Designing a Minibinder Against a Bacterial Integrase Catalytic Domain

The surface the binder covers is made of helices and adjoining loops in the C-terminal half of a bacterial integrase catalytic domain-containing protein, with aromatic and charged side chains side by side. The binder is a 63-residue minibinder built from two helices. Every structure and every effect on binding here is a prediction model's plausible guess, and nothing has been measured.

Target: MQRLMRVMGLEAIYPKPHLSRPGVHHPIYPYLLRGLIITHPDQVWAADITYIRLHRGWLYLVAIMDWFSRYVLAWETSITMETGFCLAALEKACVASAPGIFNTDQGSQFTSYAFTDRLKGKRINISMDGRGRCMDNIFTERLWRSLKYEEIYIRDYQCVSEGRRGIDYYFNFYNHERPHQSLDYMTPAEVYFQRSDARVEENDAHISLSSKTRNFRSQGVT

Starting binder: MEYWIDIIQQAIDFRKYVAEQFKKHGADNPANLKEMRRKTKVFDRYLRHRIRPVSEEEARKAA

Computed backbone of the complex, before any changes:
């Protein structure tokens, strides 16, 4: 059970950068997720940006997440707040798949024509939440909490290159080795790839039983 | 210190989950037993990752 007041309290301890400002001249797209039940992977993807303070300096991090499975499809880091690293993350996420809906806040990186035209070119429906409403992006806020408490605050990265390597390591760990109580103690990769068996290829003999068992008690986040 | 409390609570919650699964599906359900063993191995690997010394191993990887 997600408690929104606890999420807001967590934000007070670790304030987000002011990343949700809309683009000055960019259209804002409607929020499409009201009343939507998320029932499968690639139904809804979301992007969000966080601010990571290093020992010397800081780093922007964008991540794109499949909401059903909590699988982190792509991430990029940058020392500047620009659209380029968000576009790079989008292209990486879309190599093998595409969502029905792509949800973001109203930050200028996500409202830019460079970003929105790319989504339109892929026939992806664009959804934008209300500015500053943490209730609209609960799973991404949980991702940032996990990254910060399990990695960033423990490792105390000294510089950008150390931070980048650590973040790459953590998201691979998060996707493939971190079981989630809300996913019936499956990893994000196990939930995301369940129908494709991509994880099974490394352990064919034993994984075939896992594939056929199905998650009979999958409560899903929906 | 909150780090260790969080790890301990996650371990407690996982043990409760496993107990509930055996209660729900019966102690002699072969498919459930196999799935609980698999999830236990995954969870144990996760815990070992969270509790291993950070500076020693991560310093080697960072170099």
């Amino acid at each position: 059970m997600q408690r929104l007041m606890r999420v807001m309290g967590l934000e007070a301890i670790y304030p987000k950068p002011h990343l949700s400002r809309p683009g000055v001249h960019h259209p804002i797209y409607p929020y499409l997720l009201r009343g939507l039940i998320i029932t499968h992977p690639d139904q809804v993807w979301a992007a969000d940006i966080t601010y990571i303070r290093l020992h010397r300096g800081w780093l922007y991090l964008v991540a794109i997440m499949d909401w059903f499975s909590r699988y982190v499809l792509a991430w990029e880091t940058s020392i500047t707040m620009e659209t380029g690293f968000c576009l790079a993350a989008l292209e990486k996420a879309c190599v093998a798949s595409a969502p029905g809906i792509f949800n973001t806040d109203q930050g200028s990186q996500f409202t830019s024509y460079a970003f929105t035209d790319r989504l339109k070119g892929k026939r992806i429906n664009i959804s934008m939440d209300g500015r500053g409403r943490c209730m609209d992006n609960i799973f991404t806020e949980r991702l940032w909490r996990s990254l910060k408490y399990e990695e960033i605050y423990i490792r105390d990265y000294q510089c950008v290159s150390e931070g980048r390597r650590g973040i790459d390591y953590y998201f691979n760990f998060y996707n493939h080795e971190r079981p989630h109580q809300s996913l019936d103690y499956m990893t994000p990769a196990e939930v995301y790839f369940q129908r494709s068996d991509a994880r099974v290829e490394e352990n064919d003999a034993h994984i075939s039983l896992s594939s056929k068992t199905r998650n009979f008690r999958s409560q899903g986040v929906t | 210190m909150e780090y260790w409390i969080d790890i301990i609570q996650q371990a407690i919650d996982f043990r409760k989950y496993v107990a509930e699964q055996f209660k729900k599906h019966g102690a002699d359900n072969p498919a459930n037993l196999k799935e609980m063993r698999r999830k236990t191995k995954v969870f144990d690997r996760y815990l070992r990752h969270r509790i291993r010394p950070v500076s020693e191993e991560e310093a080697r990887k960072a170099a």

Each design is compared with the best so far, called the parent. All mutations are in the binder.

Q: What does Glu35Lys, a charge reversal in the second helix, do?

A: It is predicted to be harmless, and the parent stays. Neither side chain holds a steady contact with the target. The binder moves, and its Tyr17 loses a hydrogen bond to the backbone of target Asp184, at no evident cost.

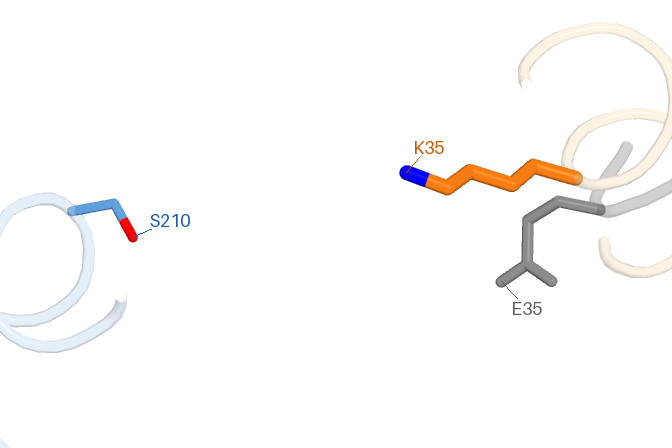
Glu35Lys near target Ser210, with the old side chain gray, the new one orange and target residues blue. In every panel, a dashed line is a polar contact in that particular model; the discussion ignores those that don't recur across predictions.

Q: What about His25Tyr, in the first helix?

A: Predicted affinity increases greatly, and this design becomes the parent. His25 had no lasting partner, whereas the tyrosine lies against target Arg199. The binder settles into an adjusted position where its Gln21 and Asn32 also hydrogen-bond to that arginine. An aromatic ring suits arginine's long, flat-ended side chain, and the gain probably comes from this whole new patch.

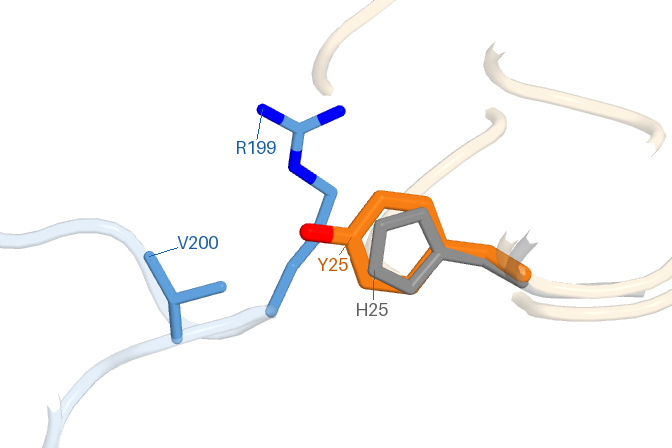
His25Tyr beside target Arg199 and Val200.

Q: How does Tyr25Glu/Phe43Leu fare?

A: Predicted binding is far weaker, so the parent remains. Binder Tyr25 rested on target Arg199, and binder Phe43 on target Tyr185. With both rings gone, the model cannot place the binder reliably. Glutamate could in principle pair with arginine, but the two mutations cannot be judged separately.

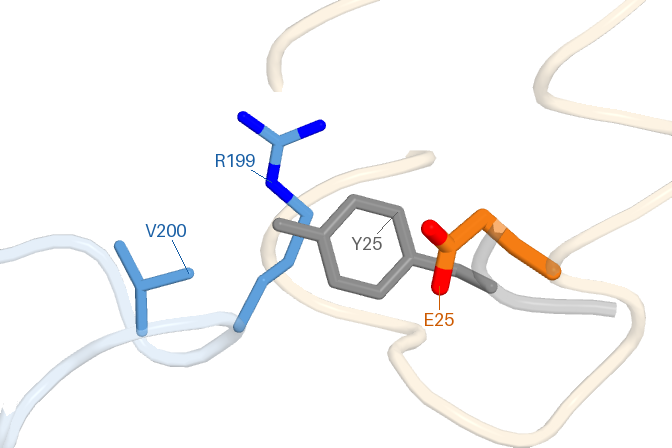
Tyr25Glu overlaid on the parent's pose, with target Arg199 and Val200.

Q: What happens with Pro53Leu/Glu57Tyr, late in the second helix?

A: The modelled interface improves greatly, and both mutations are carried forward. Pro53 sat against target Ile154, while the leucine only grazes that area. Position 57 exchanges a salt bridge with target Arg155 for ring contact with Ile154, and binder Glu2 gains contact with target Tyr149. Removing proline may regularize the helix, and tyrosine may cover the hydrophobic isoleucine well, but neither effect is isolated.

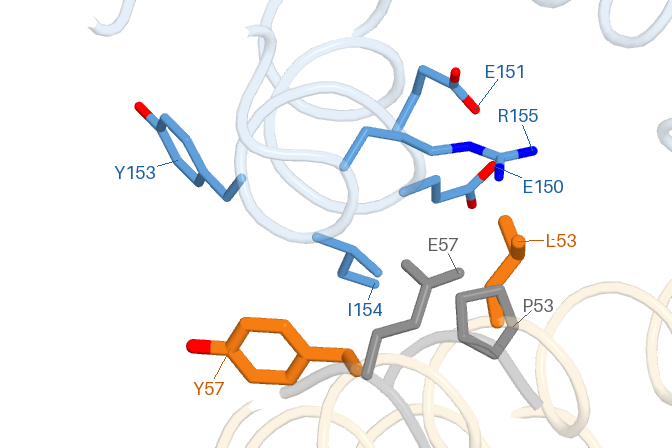
Pro53Leu/Glu57Tyr with target Glu150, Glu151, Tyr153, Ile154 and Arg155.

Q: What follows from Tyr17Phe, which removes a hydroxyl in the first helix?

A: It is predicted to be tolerated, with no gain to justify keeping it. The hydrogen bonds to target Asp184 disappear, as does binder Lys39's salt bridge to it, but the ring still lies against Asp184 and Tyr185. The hydroxyl appears dispensable.

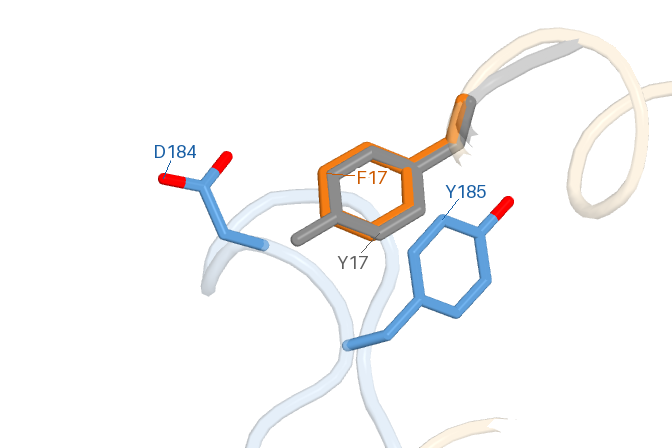
Tyr17Phe beside target Asp184 and Tyr185.

Q: And Val42Trp, midway along the second helix?

A: This is predicted to be very damaging and is dropped. Valine fitted against target Pro179; tryptophan meets Phe173 and Glu177 instead. The binder is displaced, its Tyr3 leaving target Ile154 for new partners and its Tyr17 losing the bond to Asp184's backbone. The large ring probably cannot fit where valine sat.

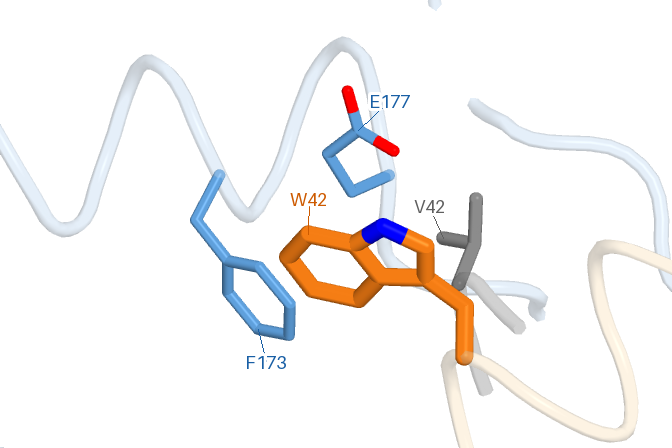
Val42Trp with target Phe173 and Glu177.

Q: What does Ala63Gln do at the binder's last residue?

A: Predicted affinity is essentially unchanged, and the parent stays. Neither residue in this tail keeps any contact with the target.

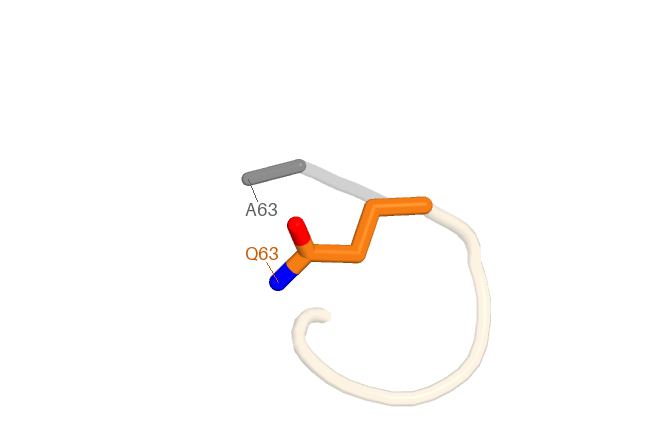
Ala63Gln, with no target residue near enough to draw.

Q: How does Arg50Tyr, in the second helix, compare?

A: Predicted affinity decreases sharply, and the arginine is retained. It lay against target Glu150 and formed a salt bridge with it; with tyrosine, no dependable complex emerges. A neutral, rigid ring presumably cannot replace a flexible positive side chain beside this acid.

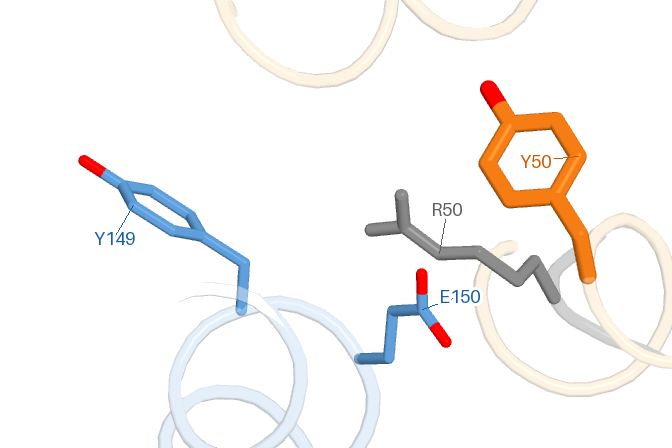
Arg50Tyr near target Tyr149 and Glu150.

Q: What comes of Lys39Glu/Tyr57Arg?

A: Predicted binding is weaker, and neither mutation is kept. Lys39 bonded to target Asp184 and touched Tyr185, though it lay near the like-charged Arg199. Glutamate pairs with Arg199 but gives up those other contacts, and binder Tyr17 and Asn32 lose hydrogen bonds too. Arg57 still reaches target Ile154, without an aromatic face. Either change could account for the loss.

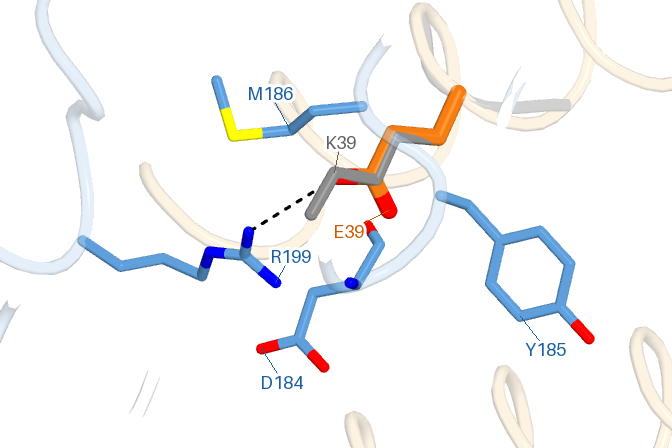
Lys39Glu among target Asp184, Tyr185, Met186 and Arg199.

Q: What about Ala31Tyr/Tyr46Trp, two enlargements in the second helix?

A: The modelled interface deteriorates badly, leaving the parent in place. Ala31 nestled against target Ala198 and Arg199, whereas the tyrosine only brushes Leu209 in a differently docked complex. Tyr46 hydrogen-bonded to target Glu150 and Arg178 while also touching Phe173 and Pro179. Tryptophan still meets Glu150 and Phe173 but makes no such bonds. Crowding at either position is plausible.

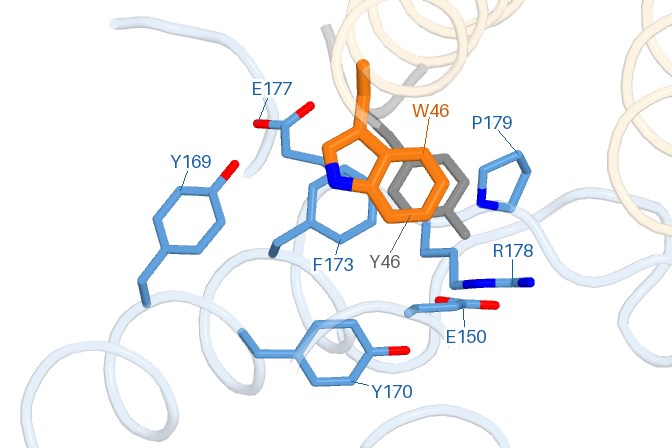
Tyr46Trp with target residues including Glu150, Phe173, Arg178 and Pro179.

Q: How does Glu35Lys/His49Ala turn out?

A: It is predicted to be harmful and is set aside. In this parent, Glu35 forms a salt bridge with target Arg195 and touches Arg199. Lysine lies against Asp197 instead, and binder Gln21 and Tyr25 let go of Arg199. Ala49 keeps histidine's contact with target Phe173 but loses Tyr169. The earlier tolerance of Glu35Lys does not pin the blame on Ala49, because position 35 has since acquired partners.

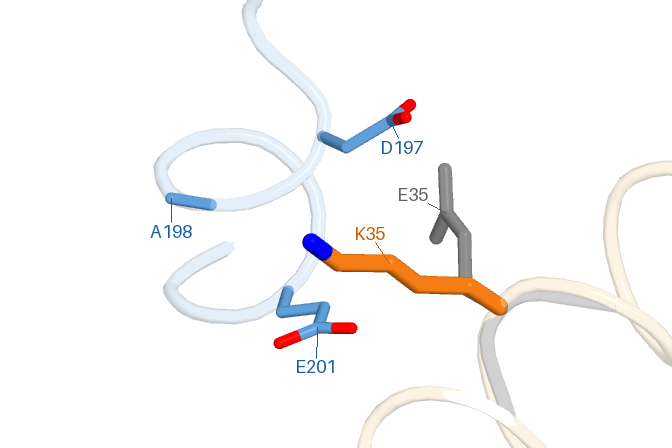
Glu35Lys near target Asp197, Ala198 and Glu201.

Q: What does Gln21Glu, adding a charge to the first helix, do?

A: Predicted binding is about as strong as before, so glutamine stays. Its hydrogen bond to target Arg199 becomes a salt bridge, but the new charge also sits near target Asp184. Attraction and repulsion may cancel.

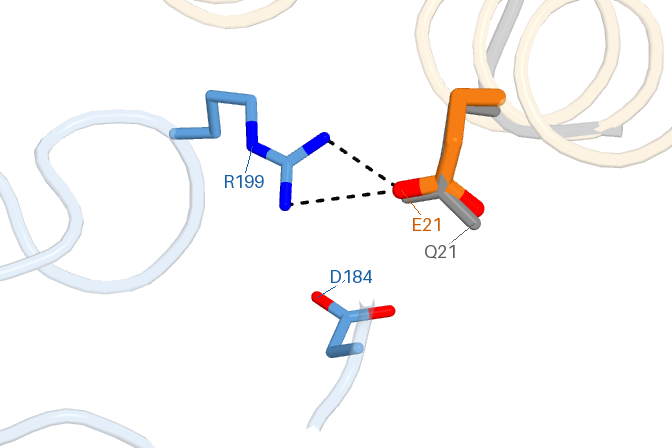
Gln21Glu with target Asp184 and Arg199.

Q: And Tyr17Leu?

A: Predicted affinity decreases steeply, and tyrosine is retained. Leucine touches target Tyr185 but loses all contact with Asp184, and binder Lys39 comes away from Tyr185. Since phenylalanine was tolerated without the hydrogen bonds, the broad aromatic ring is probably what matters.

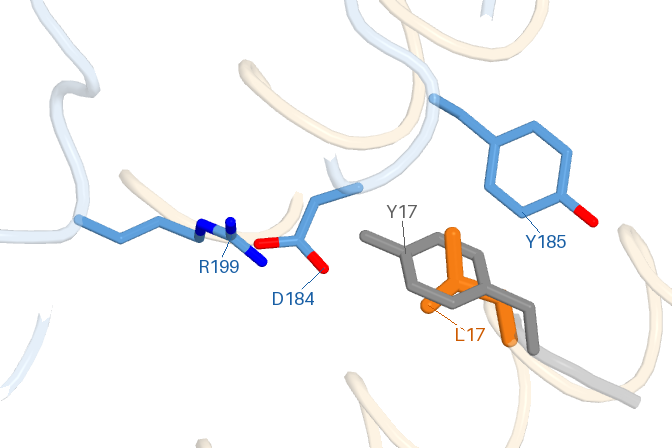
Tyr17Leu with target Asp184, Tyr185 and Arg199.

Q: What results from Phe14Val/Tyr25Trp, both in the first helix?

A: The pair is predicted to be highly damaging and is not adopted. Position 14 still touches target Tyr185, and position 25 still touches Arg199, so these contacts explain little. Elsewhere, binder Phe43 loses Tyr185 and binder Arg50 loses its salt bridge to Glu150. Either size change might disturb how the helices sit.

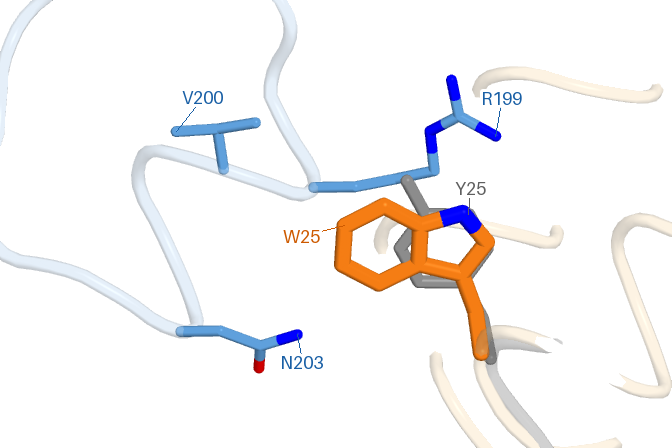
Tyr25Trp beside target Arg199, Val200 and Asn203.

Q: How about Arg45His/Tyr46His?

A: The modelled interface deteriorates severely, and the parent stands. His45 has no steady partner where arginine made a salt bridge with target Glu177. His46 keeps a hydrogen bond to target Glu150 and contact with Phe173, but loses Arg178 and Pro179, and the binder docks differently. Both histidines may lack the necessary reach.

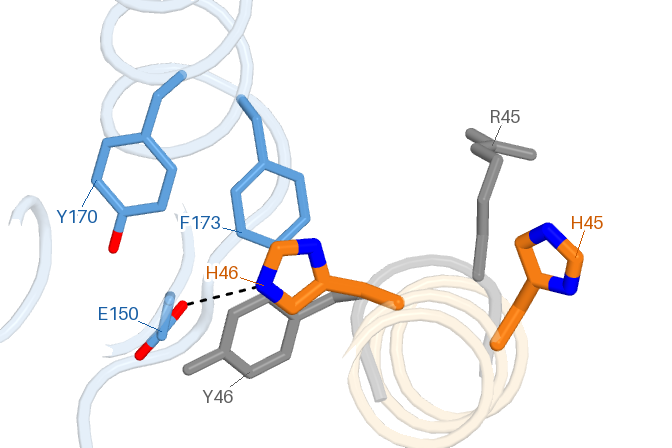
Arg45His/Tyr46His with target Glu150, Tyr170 and Phe173.

Q: What does Asp6Glu/Tyr46Thr do?

A: Predicted binding is much weaker, and both mutations are discarded. Binder Asp6 touched target Tyr149, and binder Tyr46 spanned Glu150, Phe173, Arg178 and Pro179; now the binder's placement is uncertain. Small threonine seems the likelier cause, although Tyr46 was never changed alone.

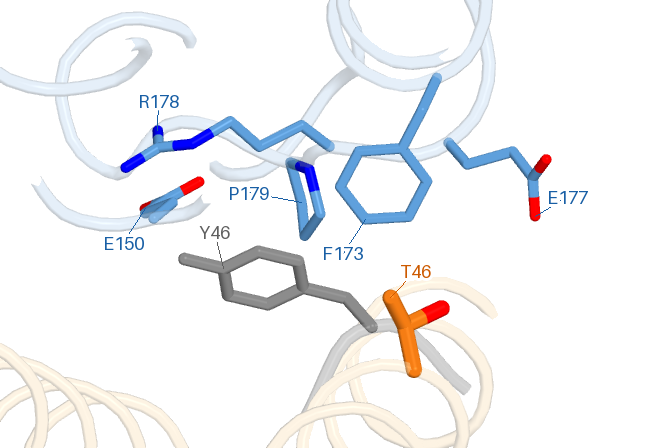
Tyr46Thr overlaid on the parent's pose, with target Glu150, Phe173, Glu177, Arg178 and Pro179.

The best design overall is His25Tyr/Pro53Leu/Glu57Tyr, with a confidently modelled interface and far stronger predicted binding than the start: MEYWIDIIQQAIDFRKYVAEQFKKYGADNPANLKEMRRKTKVFDRYLRHRIRLVSEYEARKAA

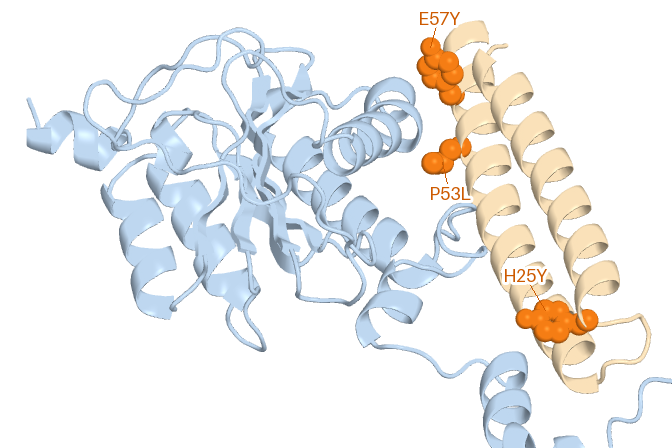
The final complex, with the target pale blue, the binder pale orange and side chains that differ from the start as orange spheres.

So what does this target want? The predictions favor aromatic rings at the binder's main contacts: tyrosine or phenylalanine at 17 against target Asp184 and Tyr185, and tyrosine at 25 against Arg199. Less certainly, because they changed only in pairs, they favor Phe14 and Phe43 around target Tyr185, Tyr46 between target Glu150 and Pro179, and Leu53 with Tyr57 near target Ile154.

Around these rings, the predictions favor a compact valine at 42 and arginine at 50 opposite target Glu150. Binder Lys39, Arg45 and Glu35 offer complementary charges to target Asp184, Glu177 and Arg195, though their separate worth is unresolved. The changes to avoid are bulk at 42, losing the ring at 17 or the charge at 50, and probably replacing Tyr46. A new salt bridge alone promises little when a like charge sits next door.